# Side-chain replacements in a nanobody against an ArsR-type protein

The site on this target, an HTH arsR-type domain-containing protein, poses a problem of mixed chemistry. Acidic and basic side chains lie among exposed prolines, valines and a tryptophan, so a binder must cover nonpolar surface while leaving charged groups paired or in water. All structures and binding outcomes described here are computed predictions, not measurements.

Target sequence: MSKQELPLVDAGQACCAPLVCAPLTEAEAGELAPLFKAIGDPVRLRLLSLIACHEGGEACVCDLTDAFELTPPTISHHLKVLKQAGLIDSQRRGTWVYYWLNPGVLERLSAVLGPRALVSA

Starting nanobody: EVQLVESGGGVVQPGGSLRLSCAASGFTFSRYSMYWYRQAAGIERELIARISRSGSIFYVDSVKGRFTISRDNSENTMYLQMNSLRAEDTGLYYCAKEYINEEDDDIDLIWGQGTLVTVSS

Here is the predicted structure of the unmutated complex.
């Protein structure tokens, strides 16, 4: 006897495993998916990280453009995608625009991906 | 009124050198990152070098080791020293300044008029 069965659930059998928590609803998935789509880009991930790591939790757009070998309009586009998704917000202060992560956004994302993956009903 | 005036272009042989200048006025020069772009016939403008307001520098791969960007904040002038010039370096050379569009907070560029560099035997 060399191996036990490889498939854990065999063909022709109805799934018997019950849910152990409440899965995301359609509405919850609809609210979260745009956040993940906006994060799903290397430039945008680096922008979020840079903003989060600046002293005081705010970054001047000039420091953000300086961190990349991309044109300023290209960086502006990526920031707009993050802002429209609700991941960051901004405020003009004189000549410059400052960006910060919206409060609680990281908690929302980690709640989906954490060790339990889903929140109990 | 923001003005950027490029100079120092001309005709040189392959392997030759040129030094471009960008004289800036109408803004606090030392507070802005400055850029060199070039445009060959029939091609979009391409970024070639940046010098940040703190003095950090980057170059695209095609010019690394041959071109040197610098700035003199006391003279409101940016420079591009171009050595070991090749035929493919022929084009209009523009300096550019980053700005924030007041209407939509997009990051964009203000351009000079360009100075022509021709590398030919």

Numbering is sequential along each chain and follows no antibody scheme. Every replacement is in the nanobody, and each mutant is compared with the parent sequence, the best design up to that point.

## CDR3 and the surrounding contacts

Replacing Leu109 with Gly is predicted to be strongly deleterious. This CDR3 leucine rests against target Pro72 and Pro73, and the mutant cannot be placed reliably on the target. Glycine probably removes nonpolar cover and loosens the loop.

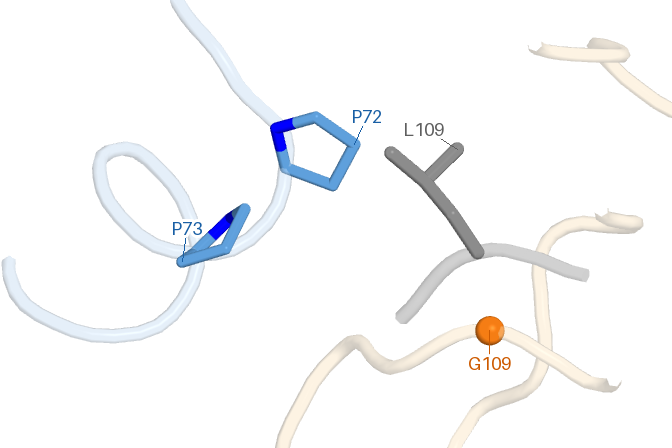
Leu109 to Gly beside target Pro72 and Pro73, with the old side chain gray, the new residue orange and the target blue. The close-ups each come from a single predicted structure, whose polar contacts are dashed; the text follows the consensus of the predictions, so the two can differ.

Predicted binding is much weaker with Tyr35 to Phe, Arg50 to Gln, Asp105 to Ser and Asp106 to Arg together. In the parent, Tyr35 touches target Pro72, Arg50 hydrogen-bonds to the backbone of target Asp66, and the two aspartates form salt bridges with target Arg92 and Lys80, respectively. The mutant's pose is uncertain. Lost charge pairing is plausible, but no replacement is isolated.

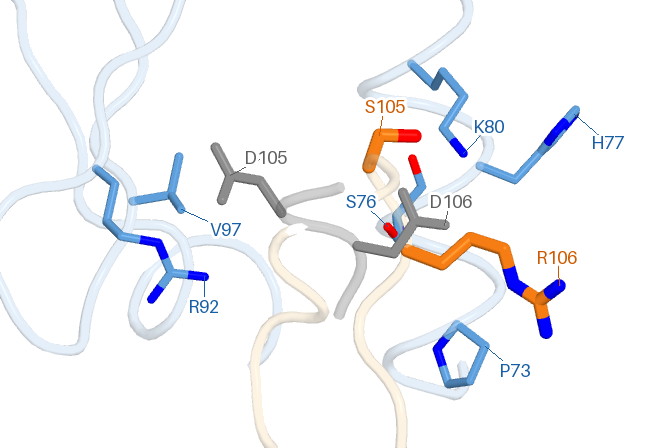
Asp105 to Ser and Asp106 to Arg, laid onto the parent pose near target Lys80 and Arg92.

The combination of Tyr32 to Phe, Ser52 to Thr, Ile100 to Leu and Asp108 to Ile is predicted to be neutral and is not kept. Positions 32, 52 and 108 retain their partners, while Leu100 stays on target Arg92 and exchanges Val61 for Trp96 and Val97.

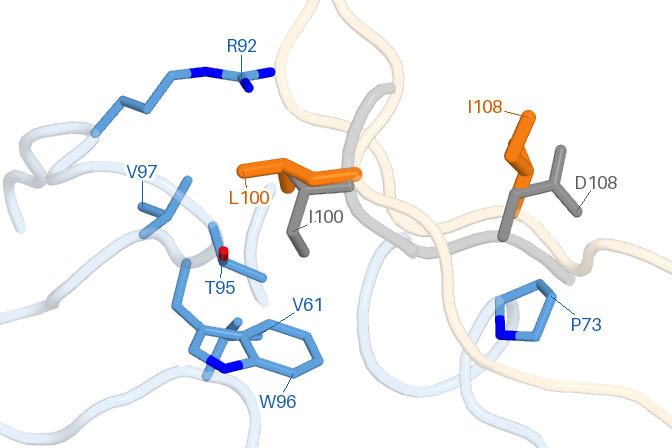
Ile100 to Leu and Asp108 to Ile, with target Val61, Pro73, Arg92 and Trp96.

The Ile100 to Trp mutant is expected to be a weaker binder. Isoleucine lies against target Val61 and Arg92, where an indole may be too large, although no dependable pose confirms this.

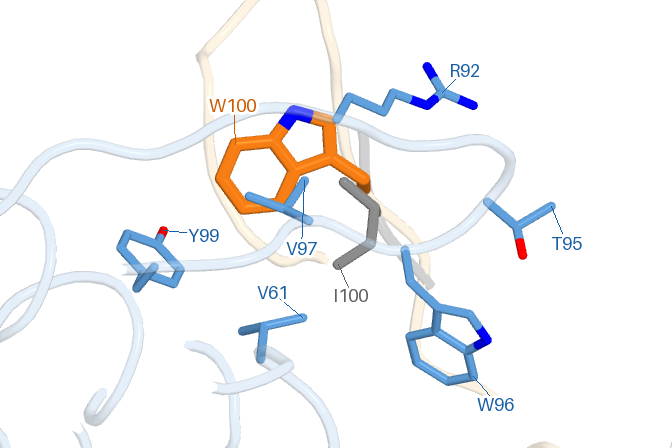
Ile100 to Trp near target Val61, Arg92 and Trp96.

Together, Ser33 to Lys, Ile100 to Met, Asp105 to Trp and Ile107 to Met weaken predicted binding. They put at risk the Ser33 hydrogen bond to target Asp66, the Asp105 salt bridge and the fit of both isoleucines. The new contacts are unresolved, as is each replacement's share.

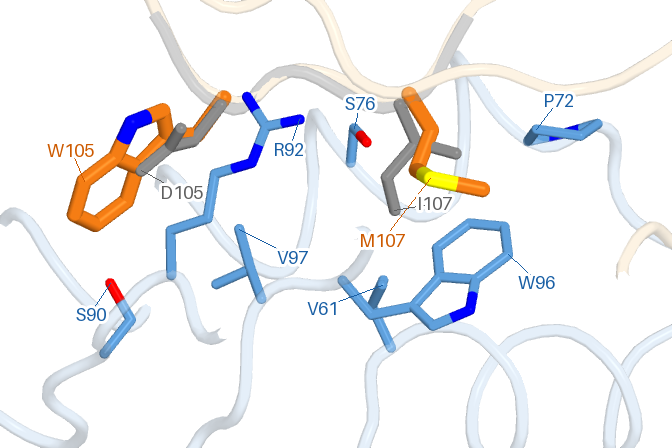
Ile107 to Met and Asp105 to Trp, with target Val61, Pro72 and Arg92.

Ile100 to Asn leaves predicted binding about the same and is not adopted. Asparagine gives up target Val61 but touches Trp96 and Val97 and makes backbone-mediated hydrogen bonds with Arg92 and Val97. Polar contacts can apparently compensate for lost hydrophobicity here.

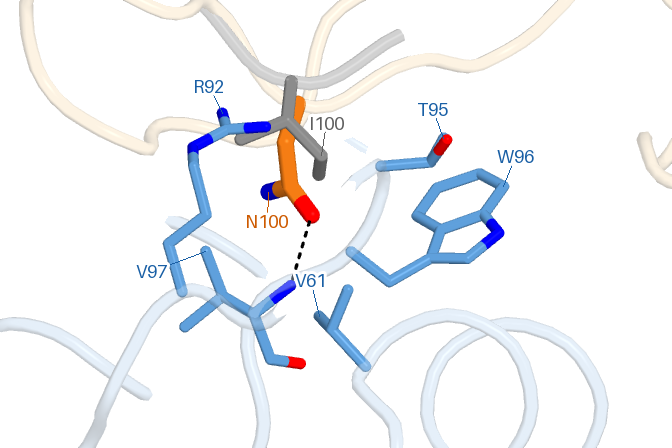
Ile100 to Asn near target Arg92, Trp96 and Val97.

With Ile107 to Arg, the nanobody is expected to be a far weaker binder. Isoleucine nestles among target Val61, Thr65, Pro72 and Ser76, none of which offers a countercharge. Arginine yields no reliable pose, probably because it is too long and too costly to bury.

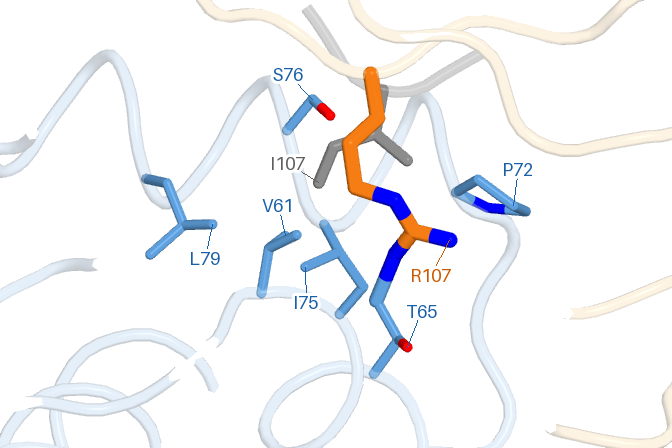
Ile107 to Arg among target Val61, Thr65, Pro72 and Ser76.

## CDR2 and the acidic patch

Arg53 to Pro is predicted to be deleterious. The CDR2 arginine touches target Cys62 and forms salt bridges with Asp63 and Asp66. Proline cannot supply that charge and may distort the loop; the mutant's placement is uncertain.

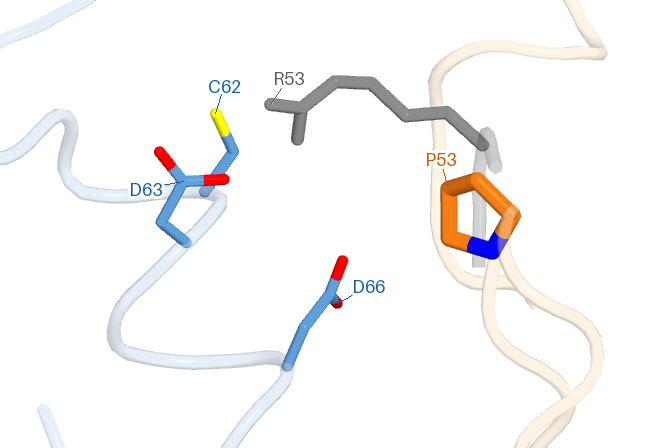
Arg53 to Pro beside target Cys62, Asp63 and Asp66.

Combining Tyr32 to His, Arg53 to Leu, Phe58 to Thr and Glu98 to Arg makes predicted binding much weaker. The original aromatic rings cover target Thr95, Trp96 and Glu69, Arg53 pairs with the aspartates, and Glu98 hydrogen-bonds to target Thr65. With all four altered and no trustworthy pose, the cause remains open.

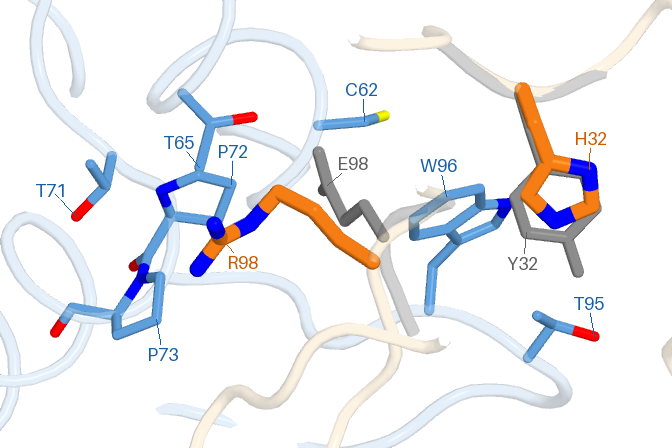
Glu98 to Arg and Tyr32 to His, laid onto the parent pose near target Thr65, Thr95 and Trp96.

Phe58 to Leu is predicted to be beneficial, and this mutant becomes the parent sequence. Both side chains lie against target Glu69. Elsewhere, Asp106 gains contact with target Ser76 and Asn101 loses a backbone hydrogen bond to target Arg92. These shifts do not clearly explain the gain.

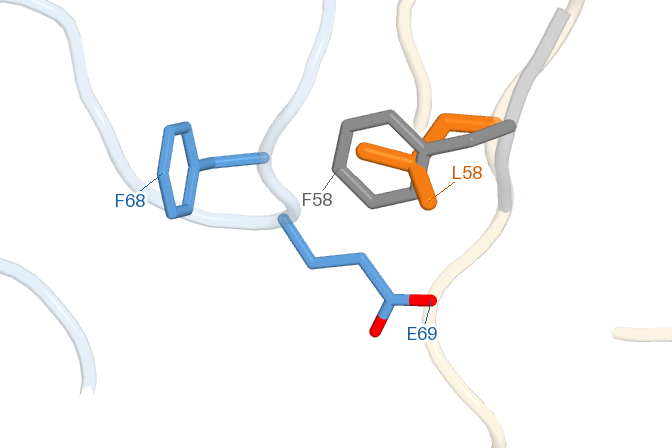
Phe58 to Leu beside target Phe68 and Glu69.

## CDR3 along the target strands

Asp105 to Glu weakens predicted binding. The longer side chain leaves target Arg92 for a salt bridge with Lys83 and a hydrogen bond to Ser90, while binder Asp106 loses contact with target Ser76. The new partners apparently do not repay those losses in this loop.

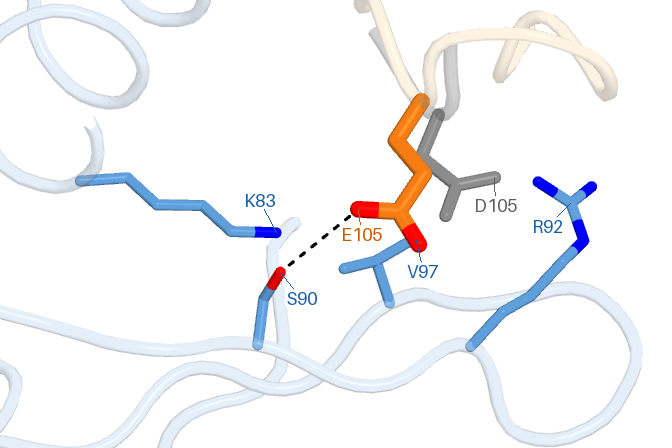
Asp105 to Glu among target Lys83, Ser90, Arg92 and Val97.

The mutant with Ser52 to Thr, Asn101 to Pro, Asp104 to Thr and Asp105 to Glu is expected to be a stronger binder, and all four replacements are kept. Glu105 again reaches target Lys83 and Ser90, but Ile100, Pro101 and Thr104 now gain backbone hydrogen bonds to target Arg92. Thr52 also sits more fully against target Asp66. Holding Arg92 by other means may make the glutamate acceptable, though individual contributions are not separated.

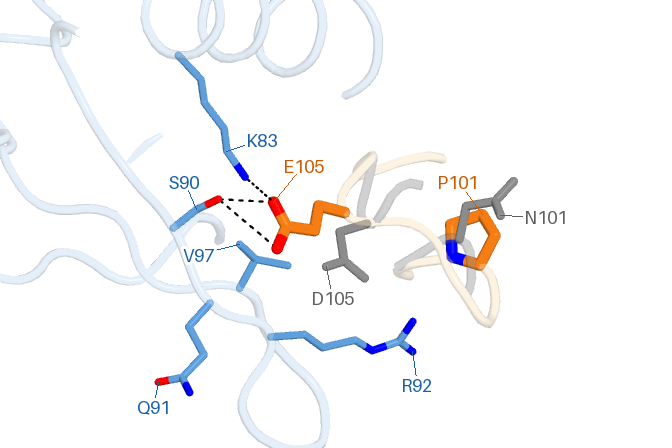
Asp105 to Glu and Asn101 to Pro, with target Lys83, Ser90 and Arg92.

## The central contacts and the rim

Predicted binding is stronger with Arg31 to Asp, Ser54 to Lys, Glu98 to Met and Tyr99 to His, which all enter the parent sequence. Glu98 hydrogen-bonds to target Thr65 but holds a negative charge near target Asp66. Methionine fits against Thr65, Pro72 and Trp96 without that repulsion. This is a plausible explanation, since the other three positions make little or no contact here, but it is not tested alone.

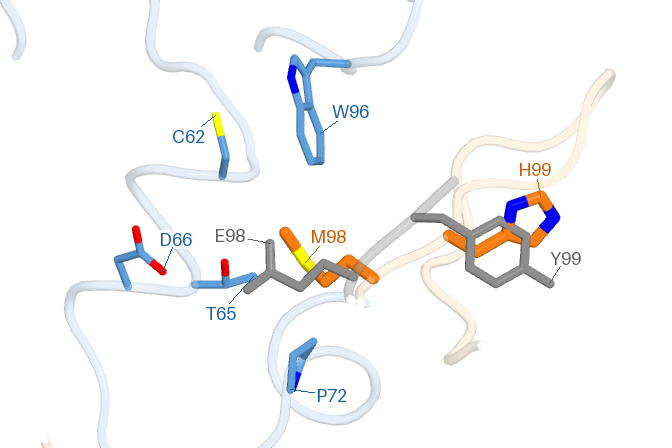
Glu98 to Met and Tyr99 to His near target Thr65, Asp66, Pro72 and Trp96.

Thr52 to Ile is predicted to be deleterious. Both residues touch target Asp66, so the contacts offer no clear reason. A small hydroxyl-bearing side chain may be a better neighbour for the carboxylate.

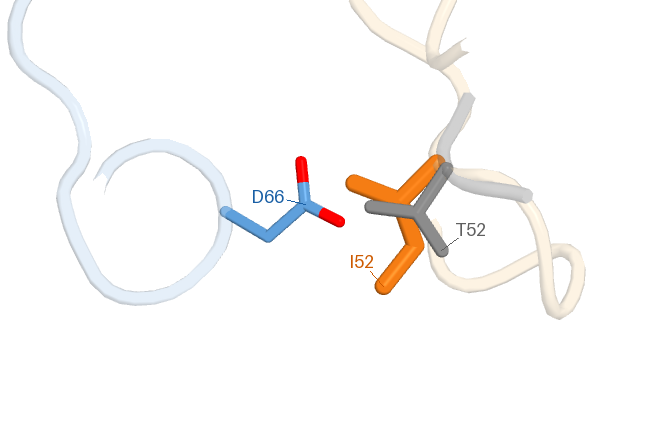
Thr52 to Ile beside target Asp66.

Thr28 to Ile, Asp31 to Arg, Pro101 to Asp and Thr104 to Asp jointly give weaker predicted binding. Positions 28 and 31 remain peripheral, and Asp101 keeps the backbone hydrogen bond to target Arg92, but Asp104 loses its own. That loss and a more flexible loop may both contribute.

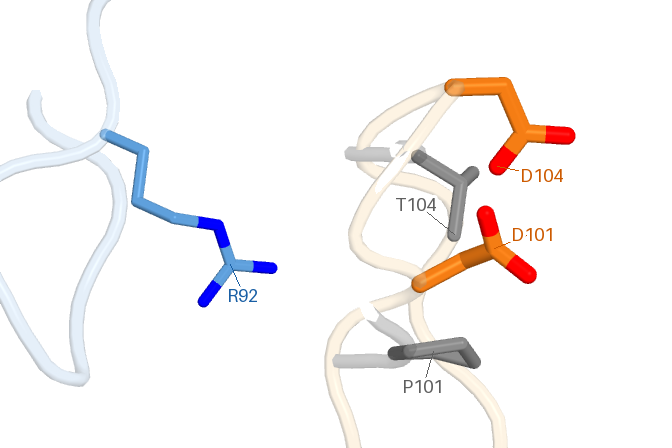
Pro101 to Asp and Thr104 to Asp beside target Arg92.

Changing Met98 to Gln is expected to produce a weaker binder. Glutamine hydrogen-bonds to target Thr65 and still touches Trp96, but loses Pro72. As glutamine is uncharged, this suggests that methionine's nonpolar packing matters beyond any relief of repulsion.

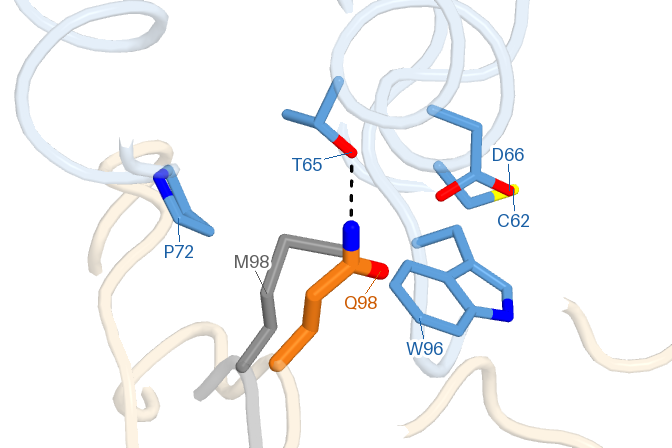
Met98 to Gln among target Thr65, Pro72 and Trp96.

Asp108 to Ile strengthens predicted binding and is carried forward. Aspartate has no steady partner and isoleucine only grazes target Pro73, so direct contact explains little. The same replacement appears in the earlier neutral combination, where its companions or the different parent may obscure a benefit.

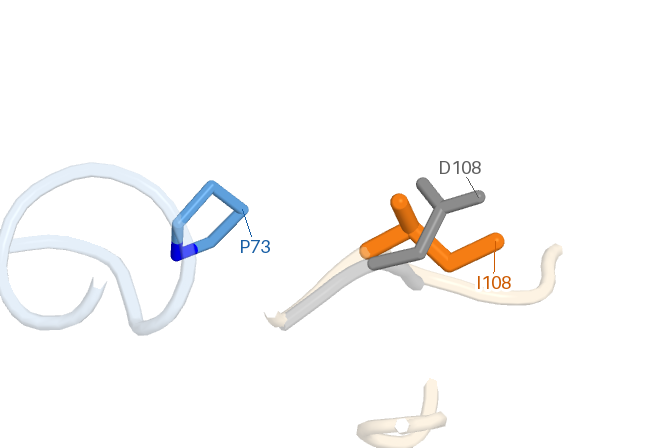
Asp108 to Ile near target Pro73.

The set of Tyr35 to Trp, Thr52 to Tyr, Leu58 to Tyr and Asp106 to Tyr is predicted to be strongly deleterious. The first three keep their partners, and Tyr58 adds a hydrogen bond to target Glu69, but Tyr106 forfeits the salt bridge with target Lys80. Either that loss or crowding by the larger rings could be responsible.

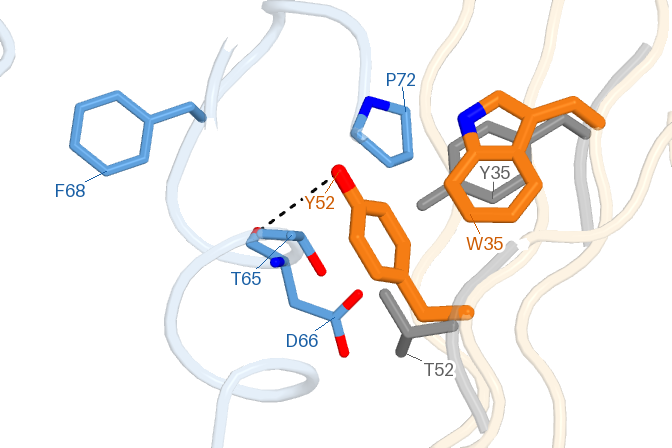
Thr52 to Tyr and Tyr35 to Trp, with target Asp66 and Pro72.

## The complete interface

The best design is the parent sequence established by Asp108 to Ile, and it is expected to be a far stronger binder than the starting nanobody. It carries Asp31, Thr52, Lys54, Leu58, Met98, His99, Pro101, Thr104, Glu105 and Ile108.

Final sequence: EVQLVESGGGVVQPGGSLRLSCAASGFTFSDYSMYWYRQAAGIERELIARITRKGSILYVDSVKGRFTISRDNSENTMYLQMNSLRAEDTGLYYCAKMHIPEETEDIILIWGQGTLVTVSS

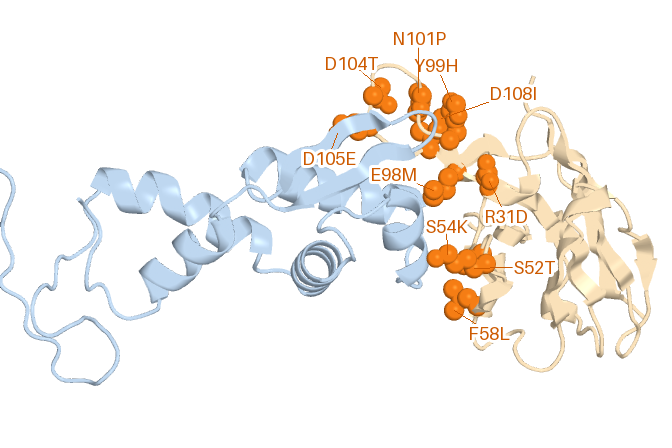
The final complex, with the target pale blue, the binder pale orange and side chains that differ from the start as orange spheres.

The predictions favor nonpolar side chains at binder positions 98, 107 and 109, with Met, Ile and Leu gathered around target Pro72. They also prefer Leu58 to Phe and Ile108 to Asp. The target's acidic patch is met by small polar Ser33 and Thr52 and by basic CDR2 residues: Arg50 bonds to the target backbone, and in the final model Lys54 pairs with target Asp63, initially a partner of Arg53. On the basic side, binder Glu105 and Asp106 pair with target Lys83 and Lys80, with Glu105 favored only in a loop where positions 100, 101 and 104 hold target Arg92 through backbone hydrogen bonds.

The same predictions argue against glycine at 109, arginine at 107, glutamine at 98, proline at 53, a larger hydrophobe at 52 and tryptophan at 100, where medium-sized side chains are tolerated. Removing the acid at 106 also looks unfavorable, although that evidence comes only from combined replacements.